Client: My target is a DUF3168 domain-containing protein from Actinoplanes, possibly just one domain of it, and my binder is an 86-residue minibinder.

Target: MITEHAAPVLAALRGIANPALTVSDGPADPQNPPDLPYVVPYISIDVPDAVSFEEAYDKVTCTIAVHSVAGNSDAVRRVADRVLAALLGLRPVIPGRDCSRIRRVDGQPPDWDRSTGRLLVWQVDVFEYETLPG

Starting design: MYEELIRILERYAGDNIHLRILYRPLVRFYRRRMAELEESEDEEDRERIRRRIRLYINNYKQALRQFIRANKNLTELRREYEAMAA

This is the structural model for those sequences.
Amino acid sequence: MITEHAAPVLAALRGIANPALTVSDGPADPQNPPDLPYVVPYISIDVPDAVSFEEAYDKVTCTIAVHSVAGNSDAVRRVADRVLAALLGLRPVIPGRDCSRIRRVDGQPPDWDRSTGRLLVWQVDVFEYETLPG
Amino acid sequence: MYEELIRILERYAGDNIHLRILYRPLVRFYRRRMAELEESEDEEDRERIRRRIRLYINNYKQALRQFIRANKNLTELRREYEAMAA
Repeated sequence: MITEHAAPVLAALRGIANPALTVSDGPADPQNPPDLPYVVPYISIDVPDAVSFEEAYDKVTCTIAVHSVAGNSDAVRRVADRVLAALLGLRPVIPGRDCSRIRRVDGQPPDWDRSTGRLLVWQVDVFEYETLPG
Repeated sequence: MYEELIRILERYAGDNIHLRILYRPLVRFYRRRMAELEESEDEEDRERIRRRIRLYINNYKQALRQFIRANKNLTELRREYEAMAA
């Protein structure tokens, strides 16, 4: 269930090109961090609990929290804009399900840190789409 | 339950920038959603808010698990994570 909902989102982000945008699968490895800039998508779904037989196959909500990470505020905004362009309005294709278009539902302003000796800036944008059987 | 993930991240985020990047956004989303829950009077809306909190917590719990797997020298963090997840 989660794999099918995550796949089209990951494909859209990994398809960003000219230049390519690094998509990290999970938090950066401290011993081998990705070069800046990069994005980290955190993807989850909300499904009904162990279903009653009658409630087969209800609305699924997929939530995508995208962390854009860069070396300065201008760079993080450019990365976030590329993420928006790739996801906003996209209608994922999942066999056996009717999908809504992805919309942006939440976010946070940029935050920063200088503790490592250089400026690191990140921004979170949260996207969402819904699916129904069909 | 939800607060345990936040307490674990808070304890270790001071010395690790990559954990700080997880911690600060999670806390901000959690506090915002909890404030919305306190103000909501419609039970259907309250359930929607609770569901969103679960999704954020689960996302960041899984992110922390992946971080721990990649950083095998973080023995105390791993122990705390495993106790929470048990």

How does the binder sit?

Consultant: Every structure and outcome here comes from computation, with no affinity measured. The binder lays its second and third helices across the target's strands and nearby loops.

On helix 2, binder Ile17 and Ile21 lie against target Trp122, while Pro25 and Phe29 cover target Val124. Binder arginines along this helix pair with target Asp106, Asp111 and Asp113. On helix 3, binder Tyr56, Asn59 and Tyr60 hydrogen-bond to target Asp106, Ser44 and His67 respectively. Its early arginines reach target Asp46 and Glu128, and its far end meets the target loop around Pro27 and Pro30.

Client: What does phenylalanine in place of binder Asn59 do?

Consultant: Predicted affinity decreases. Asparagine hydrogen-bonds to target Ser44, including its backbone. The ring lies against target Tyr42, Ser44, Thr63 and Ala65 but cannot make those bonds, which suggests this stretch of strand prefers a polar partner.

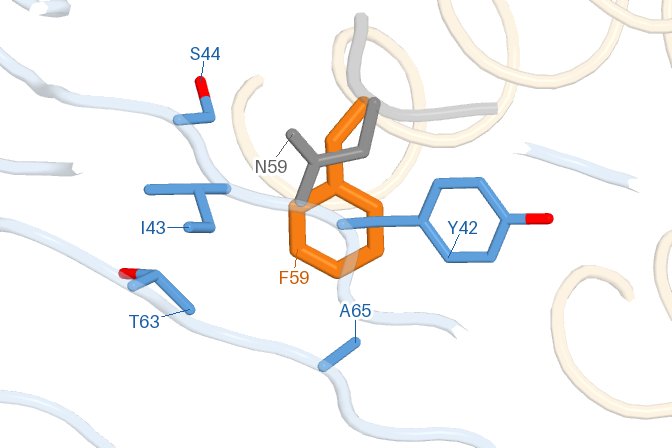
Phenylalanine in place of binder Asn59, near target Tyr42, Ser44, Thr63 and Ala65, with the old side chain gray, the new one orange and target residues blue. Throughout, dashed lines are the polar contacts of just the one model drawn; the discussion ignores those that don't recur across predictions.

Client: And glutamine in place of Asn59?

Consultant: That scores below the starting design. The longer amide still bonds to target Ser44, but its backbone partners become target Tyr42 and Thr63. It remains well connected, so the contacts do not explain the drop.

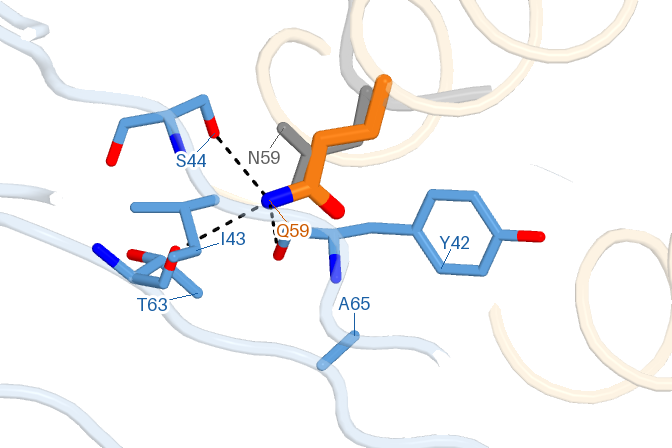
Glutamine in place of binder Asn59, near target Tyr42, Ser44 and Thr63.

Client: How about isoleucine in place of Leu22, with tryptophan in place of Phe67?

Consultant: The calculation disfavors the pair. Isoleucine keeps leucine's contacts with target Pro27 and Tyr42 and adds His67, while tryptophan covers target Pro27 and Pro30 as phenylalanine does. Binder Arg24, however, loses its bonds to target Trp112 and Asp113. That may be the cost, though neither replacement can be singled out.

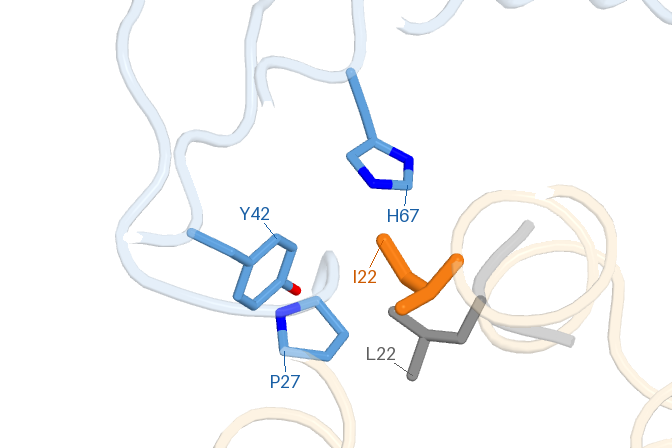
Isoleucine in place of binder Leu22, near target Pro27, Tyr42 and His67.

Client: What about lysine in place of Tyr56?

Consultant: It is predicted to be severely damaging, and no reliable binding arrangement emerges. Tyrosine bonds to target Asp106 while resting on Val126. Lysine could in principle pair with the aspartate, but a flexible, charged chain is probably a poor substitute for a ring over the valine.

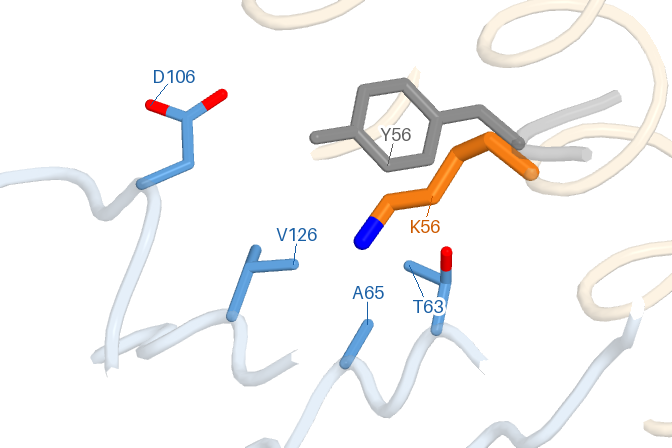
Lysine in place of binder Tyr56, with the variant laid onto the earlier design's pose, near target Asp106 and Val126.

Client: Methionine in place of Ile21?

Consultant: Predicted affinity increases, and this variant becomes the current lead. Isoleucine touches target Trp122, whereas methionine reaches Val69 as well. Its longer, unbranched chain seems to fit this hydrophobic patch better, even though a few contacts elsewhere lapse, including the salt bridge from binder Arg32 to target Asp106.

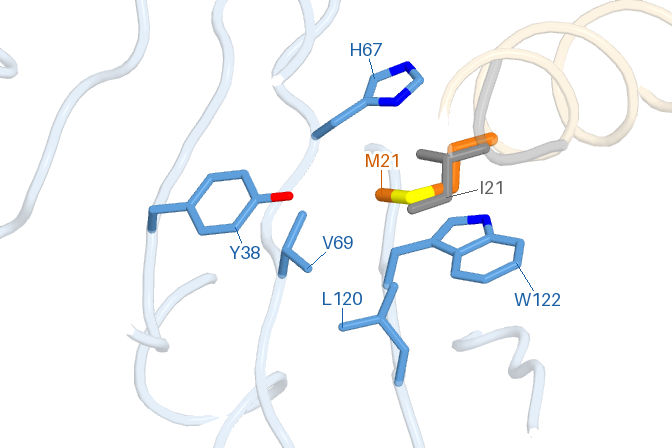
Methionine in place of binder Ile21, near target Val69, Leu120 and Trp122.

Client: With Met21 carried forward, what about tryptophan in place of His18?

Consultant: It is predicted to be tolerated, with no clear gain, so the current lead stays. Tryptophan keeps histidine's contacts with target Ala28 and Pro30 and extends to Pro33. The loop apparently has room for a large ring without rewarding it.

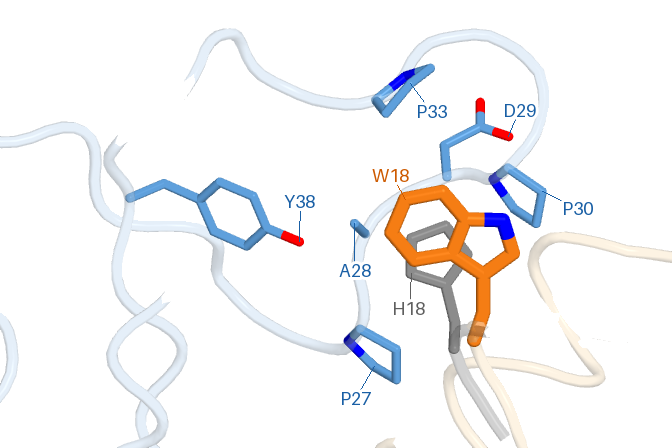
Tryptophan in place of binder His18, near target Ala28, Pro30 and Pro33.

Client: Lysine in place of Pro25, together with tyrosine in place of Gln66?

Consultant: This variant scores far below the current lead, and its placement on the target is uncertain. In the lead, proline nestles against target His67 and Val124, with a backbone bond to Gln108, and glutamine touches target Gly26. A long, charged chain may not fit the proline's spot, but the tyrosine could also be responsible.

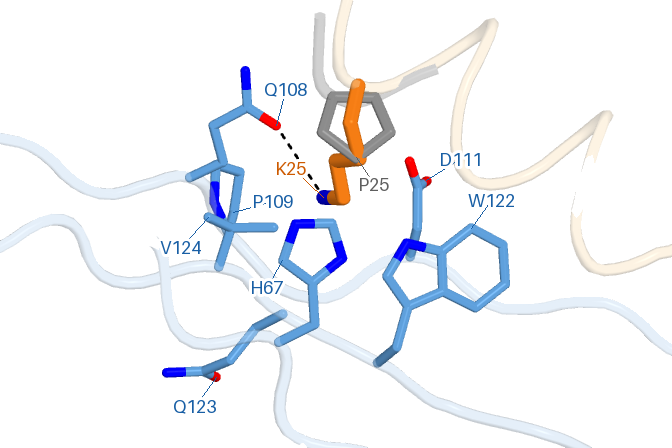
Lysine in place of binder Pro25, near target His67, Gln108 and Val124.

Client: Glutamine in place of both Asn16 and Arg28?

Consultant: Predicted affinity falls. Binder position 16, in a loop, only grazes target Pro30 with either residue. At 28, glutamine still meets target Gln108 but lacks arginine's salt bridge to Asp111. The missing charge is the likelier cause, though it is not tested alone.

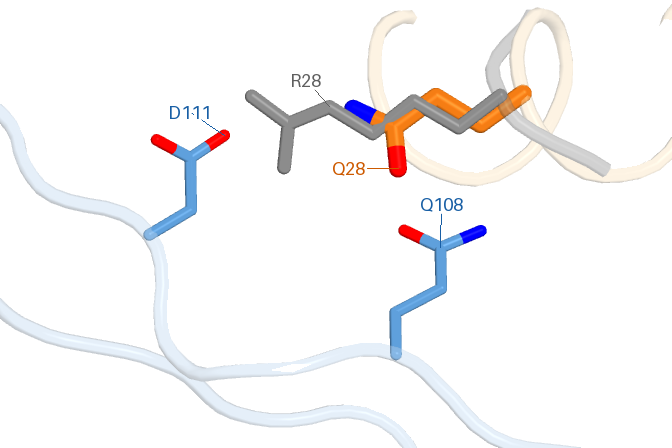
Glutamine in place of binder Arg28, near target Gln108 and Asp111.

Client: What does glutamine in place of Asn59 do now that Met21 is present?

Consultant: It scores about level with the current lead, which is kept. In this background asparagine already bonds to target Ser44 and the backbone of Tyr42 and Thr63, and glutamine does likewise. Set beside its earlier result, this suggests that the longer amide's effect depends on the surrounding design.

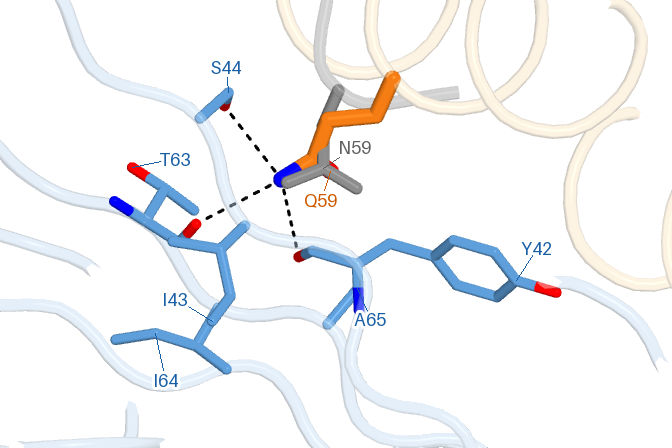
Glutamine in place of binder Asn59 in the Met21 design, near target Tyr42, Ser44 and Thr63.

Client: Proline in place of Arg52?

Consultant: That is disfavored by the calculation. Arginine forms a salt bridge with target Glu128, while proline makes no lasting contact. Binder Arg51 takes over the bridge, but Arg54 loses its own to target Asp46. Proline lacks a backbone hydrogen-bond donor, so it may also disturb helix 3.

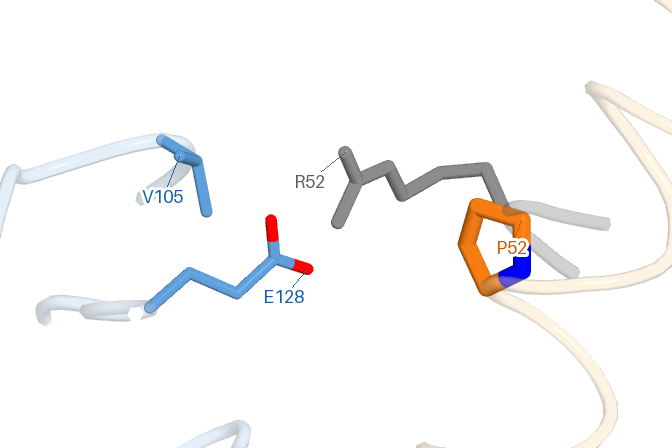
Proline in place of binder Arg52, near target Val105 and Glu128.

Client: Isoleucine in place of Arg51, plus leucine in place of Phe67?

Consultant: Predicted affinity decreases sharply. Arginine's hydrogen bond to target Thr61 gives way to a nonpolar side chain against the charged Asp46. At 67, contact shifts from target Pro27 to Pro30, without the aromatic face that often suits proline. Either change could contribute.

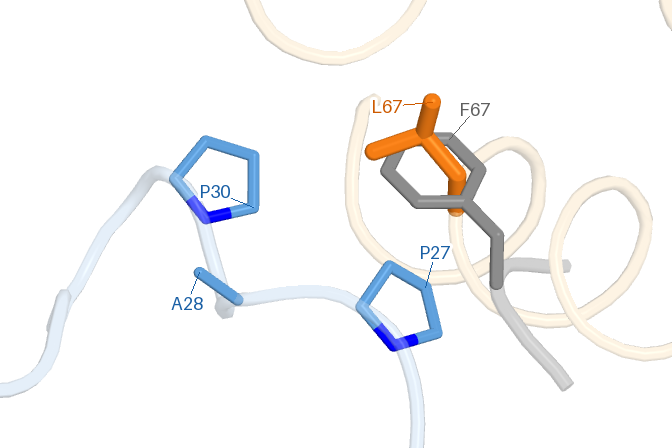
Leucine in place of binder Phe67, near target Pro27, Ala28 and Pro30.

Client: Isoleucine in place of Arg20, and phenylalanine in place of Ala63?

Consultant: Together they are predicted to be highly damaging. Isoleucine gives up arginine's salt bridge to target Asp113 and hydrogen bond to Ser115, and only brushes Trp122. Phenylalanine meets target Tyr42 just as alanine does, while binder Asn59 loses its bond to the target Thr63 backbone. Lost charge and crowding are both plausible causes.

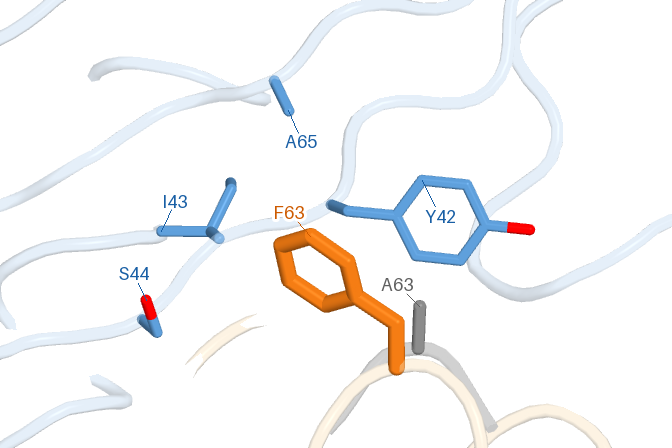
Phenylalanine in place of binder Ala63, near target Tyr42, Ser44 and Ala65.

Client: Phenylalanine in place of Arg51, with methionine in place of Arg54?

Consultant: The variant scores below the current lead. The hydrogen bond from 51 to target Thr61 and the salt bridge from 54 to target Asp46 both vanish, and the new side chains hardly reach Asp46. This acidic edge seems to offer little to hydrophobic residues.

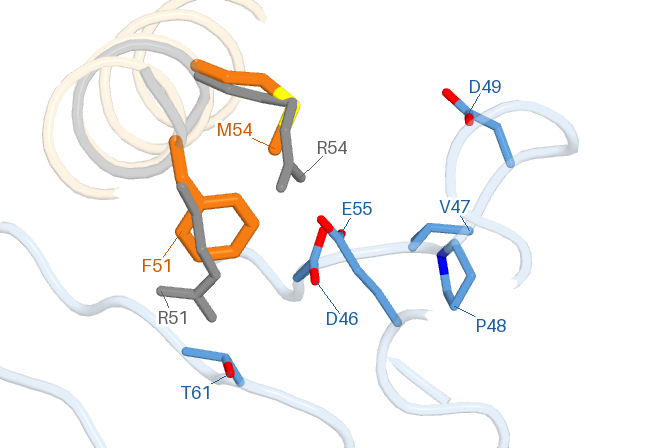
Phenylalanine and methionine in place of binder Arg51 and Arg54, near target Asp46 and Thr61.

Client: Tryptophan in place of Leu22, and tyrosine in place of Arg52?

Consultant: The calculation strongly disfavors them. Tryptophan, like leucine, touches target Tyr42, so its bulk adds no partner. Tyrosine merely skims target Val105 and Glu128, and the salt bridge is gone. Binder Tyr56 also slips off target Val126. The loss may come from either position or both.

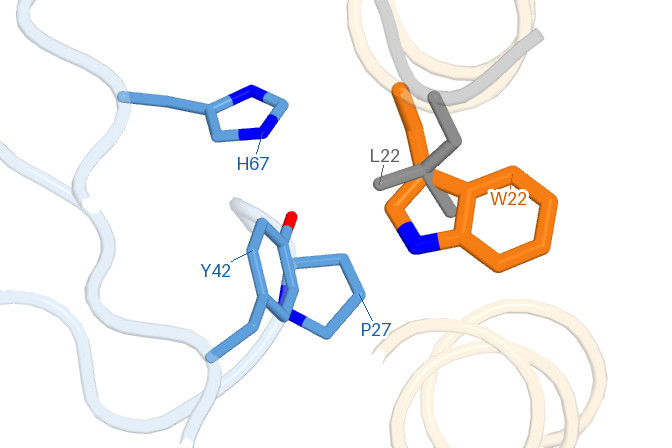
Tryptophan in place of binder Leu22, near target Pro27, Tyr42 and His67.

Client: Isoleucine in place of His18, and arginine in place of Ala70?

Consultant: The pair is predicted to be advantageous, and both join Met21 in the current lead. Isoleucine adds target Pro27 to histidine's contacts with Ala28 and Pro30. Arginine just reaches target Asp25 and Pro27, where alanine has no steady partner. Binder Gln66 and Phe67 also gain contacts with these prolines. A closer fit to the loop may explain the gain, though the credit cannot be divided.

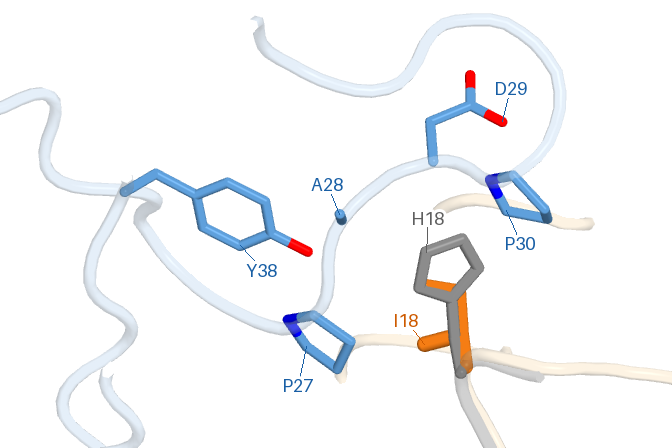
Isoleucine in place of binder His18, near target Pro27, Ala28 and Pro30.

Client: Tyrosine in place of both Arg24 and Gln66?

Consultant: Predicted affinity drops steeply. Arg24 bridges target Asp111 and Asp113, bonds to the Trp112 backbone and lies against Trp122. Tyrosine there makes only glancing contact with target Gln108 and Asp111. Position 66 touches target Pro27 either way. Losing the arginine looks costly, but Tyr66 appears in an earlier large drop too, so it remains a suspect.

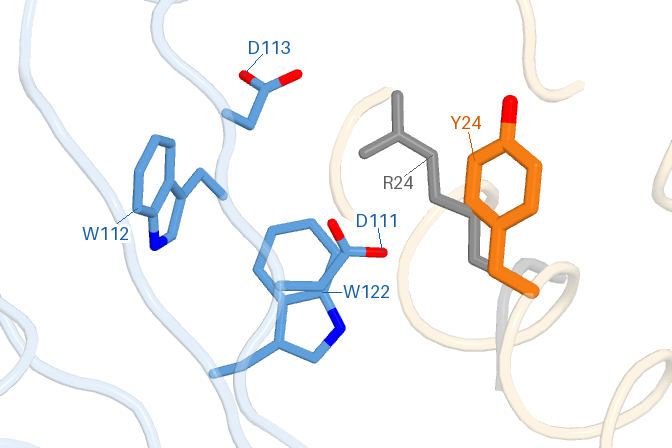
Tyrosine in place of binder Arg24, near target Asp111, Trp112, Asp113 and Trp122.

Client: Phenylalanine in place of Tyr56?

Consultant: It scores below the current lead. The ring stays on target Val126 and touches Ala65, but without the hydroxyl it loses the bond to Asp106. Taken with the lysine variant, this suggests that both the ring and the hydroxyl matter.

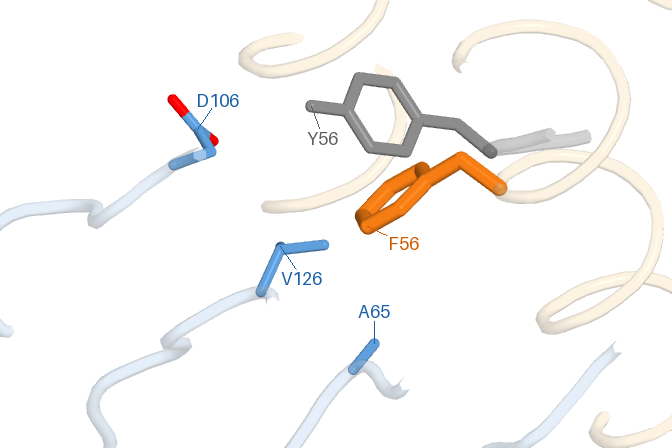
Phenylalanine in place of binder Tyr56, near target Ala65, Asp106 and Val126.

Client: Lysine in place of Arg20?

Consultant: Predicted affinity is essentially unchanged, and the current lead keeps arginine. Lysine preserves the salt bridge to target Asp113 while dropping the hydrogen bond to Ser115. Positive charge therefore seems to matter more here than that bond.

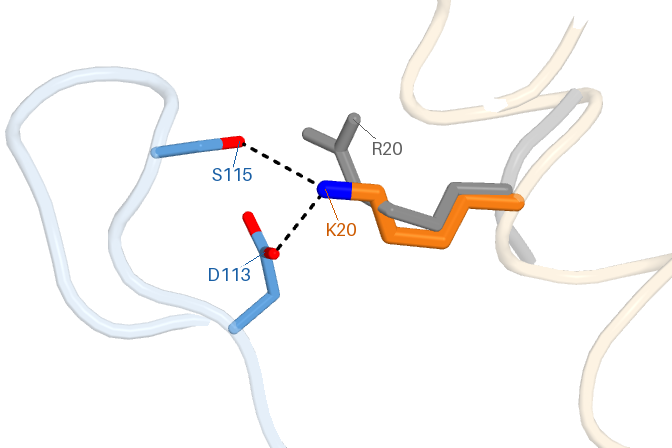
Lysine in place of binder Arg20, near target Asp113 and Ser115.

Client: Glutamate in place of Arg32, with glycine in place of Asn73?

Consultant: The calculation favors this variant, and both replacements are kept. Arg32 only grazes target Asp106 and Gly107 in the preceding lead, so little is given up. Yet glutamate puts a like charge near Asp106, and loop position 73 has no steady target contact before or after. Elsewhere, binder Asn58 gains a bond to the target Ile45 backbone and Arg52 meets target Val105, while other contacts lapse. The contacts do not clearly account for the gain.

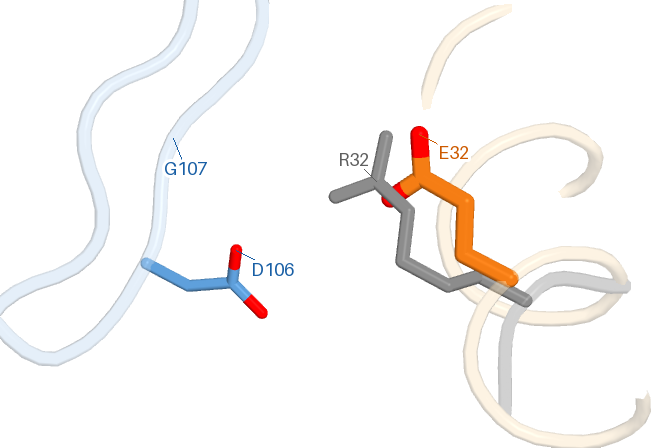
Glutamate in place of binder Arg32, near target Asp106 and Gly107.

Client: Which design comes out best overall?

Consultant: The one carrying Ile18, Met21, Glu32, Arg70 and Gly73. It scores far above the starting design, and its interface is predicted with confidence, with Arg70 now bonding to the target Asp25 backbone.

Final design: MYEELIRILERYAGDNIILRMLYRPLVRFYRERMAELEESEDEEDRERIRRRIRLYINNYKQALRQFIRRNKGLTELRREYEAMAA

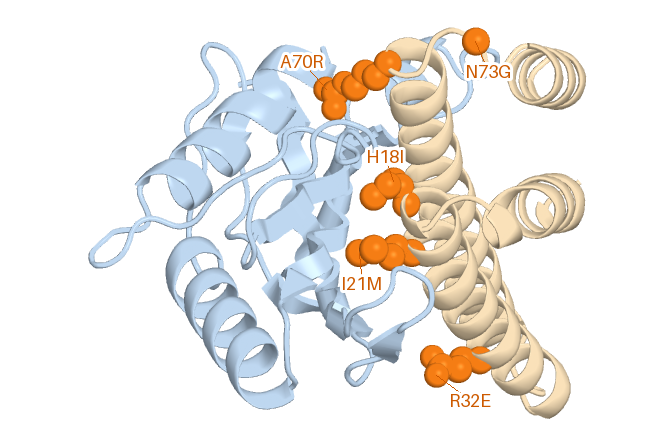
The whole final complex, with the target pale blue, the binder pale orange and the side chains that differ from the start as orange spheres.

Client: So what does this target want from a binder?

Consultant: The predictions favor hydrophobic packing on its strands, with specific polar partners alongside. Binder position 21 suits methionine, reaching target Val69 and Trp122. Position 56 suits tyrosine, with its hydroxyl on target Asp106. Position 59 suits an amide, preferably asparagine, for target Ser44 and the nearby backbone. Binder Pro25, Phe29 and Tyr60 cover the surface around target His67 and Val124 in both the starting and final designs, though none is tested alone.

Positive charge appears favored at binder 20, 24 and 28, facing target Asp111 and Asp113, with lysine acceptable at 20. Arginines at 51, 52 and 54 serve target Thr61, Glu128 and Asp46. Much of this evidence comes from paired replacements. So does the support for Ile18 with Arg70 at the target's Pro27 loop, and for Glu32 with Gly73, which is no general argument for placing like charges together.

The predictions discourage trading those charged contacts for neutral side chains, putting proline at 52, removing the ring or hydroxyl at 56, or putting phenylalanine at 59. Bulky rings at 22, 63 and 66 also warrant caution, since each appears only in pairs with large predicted losses.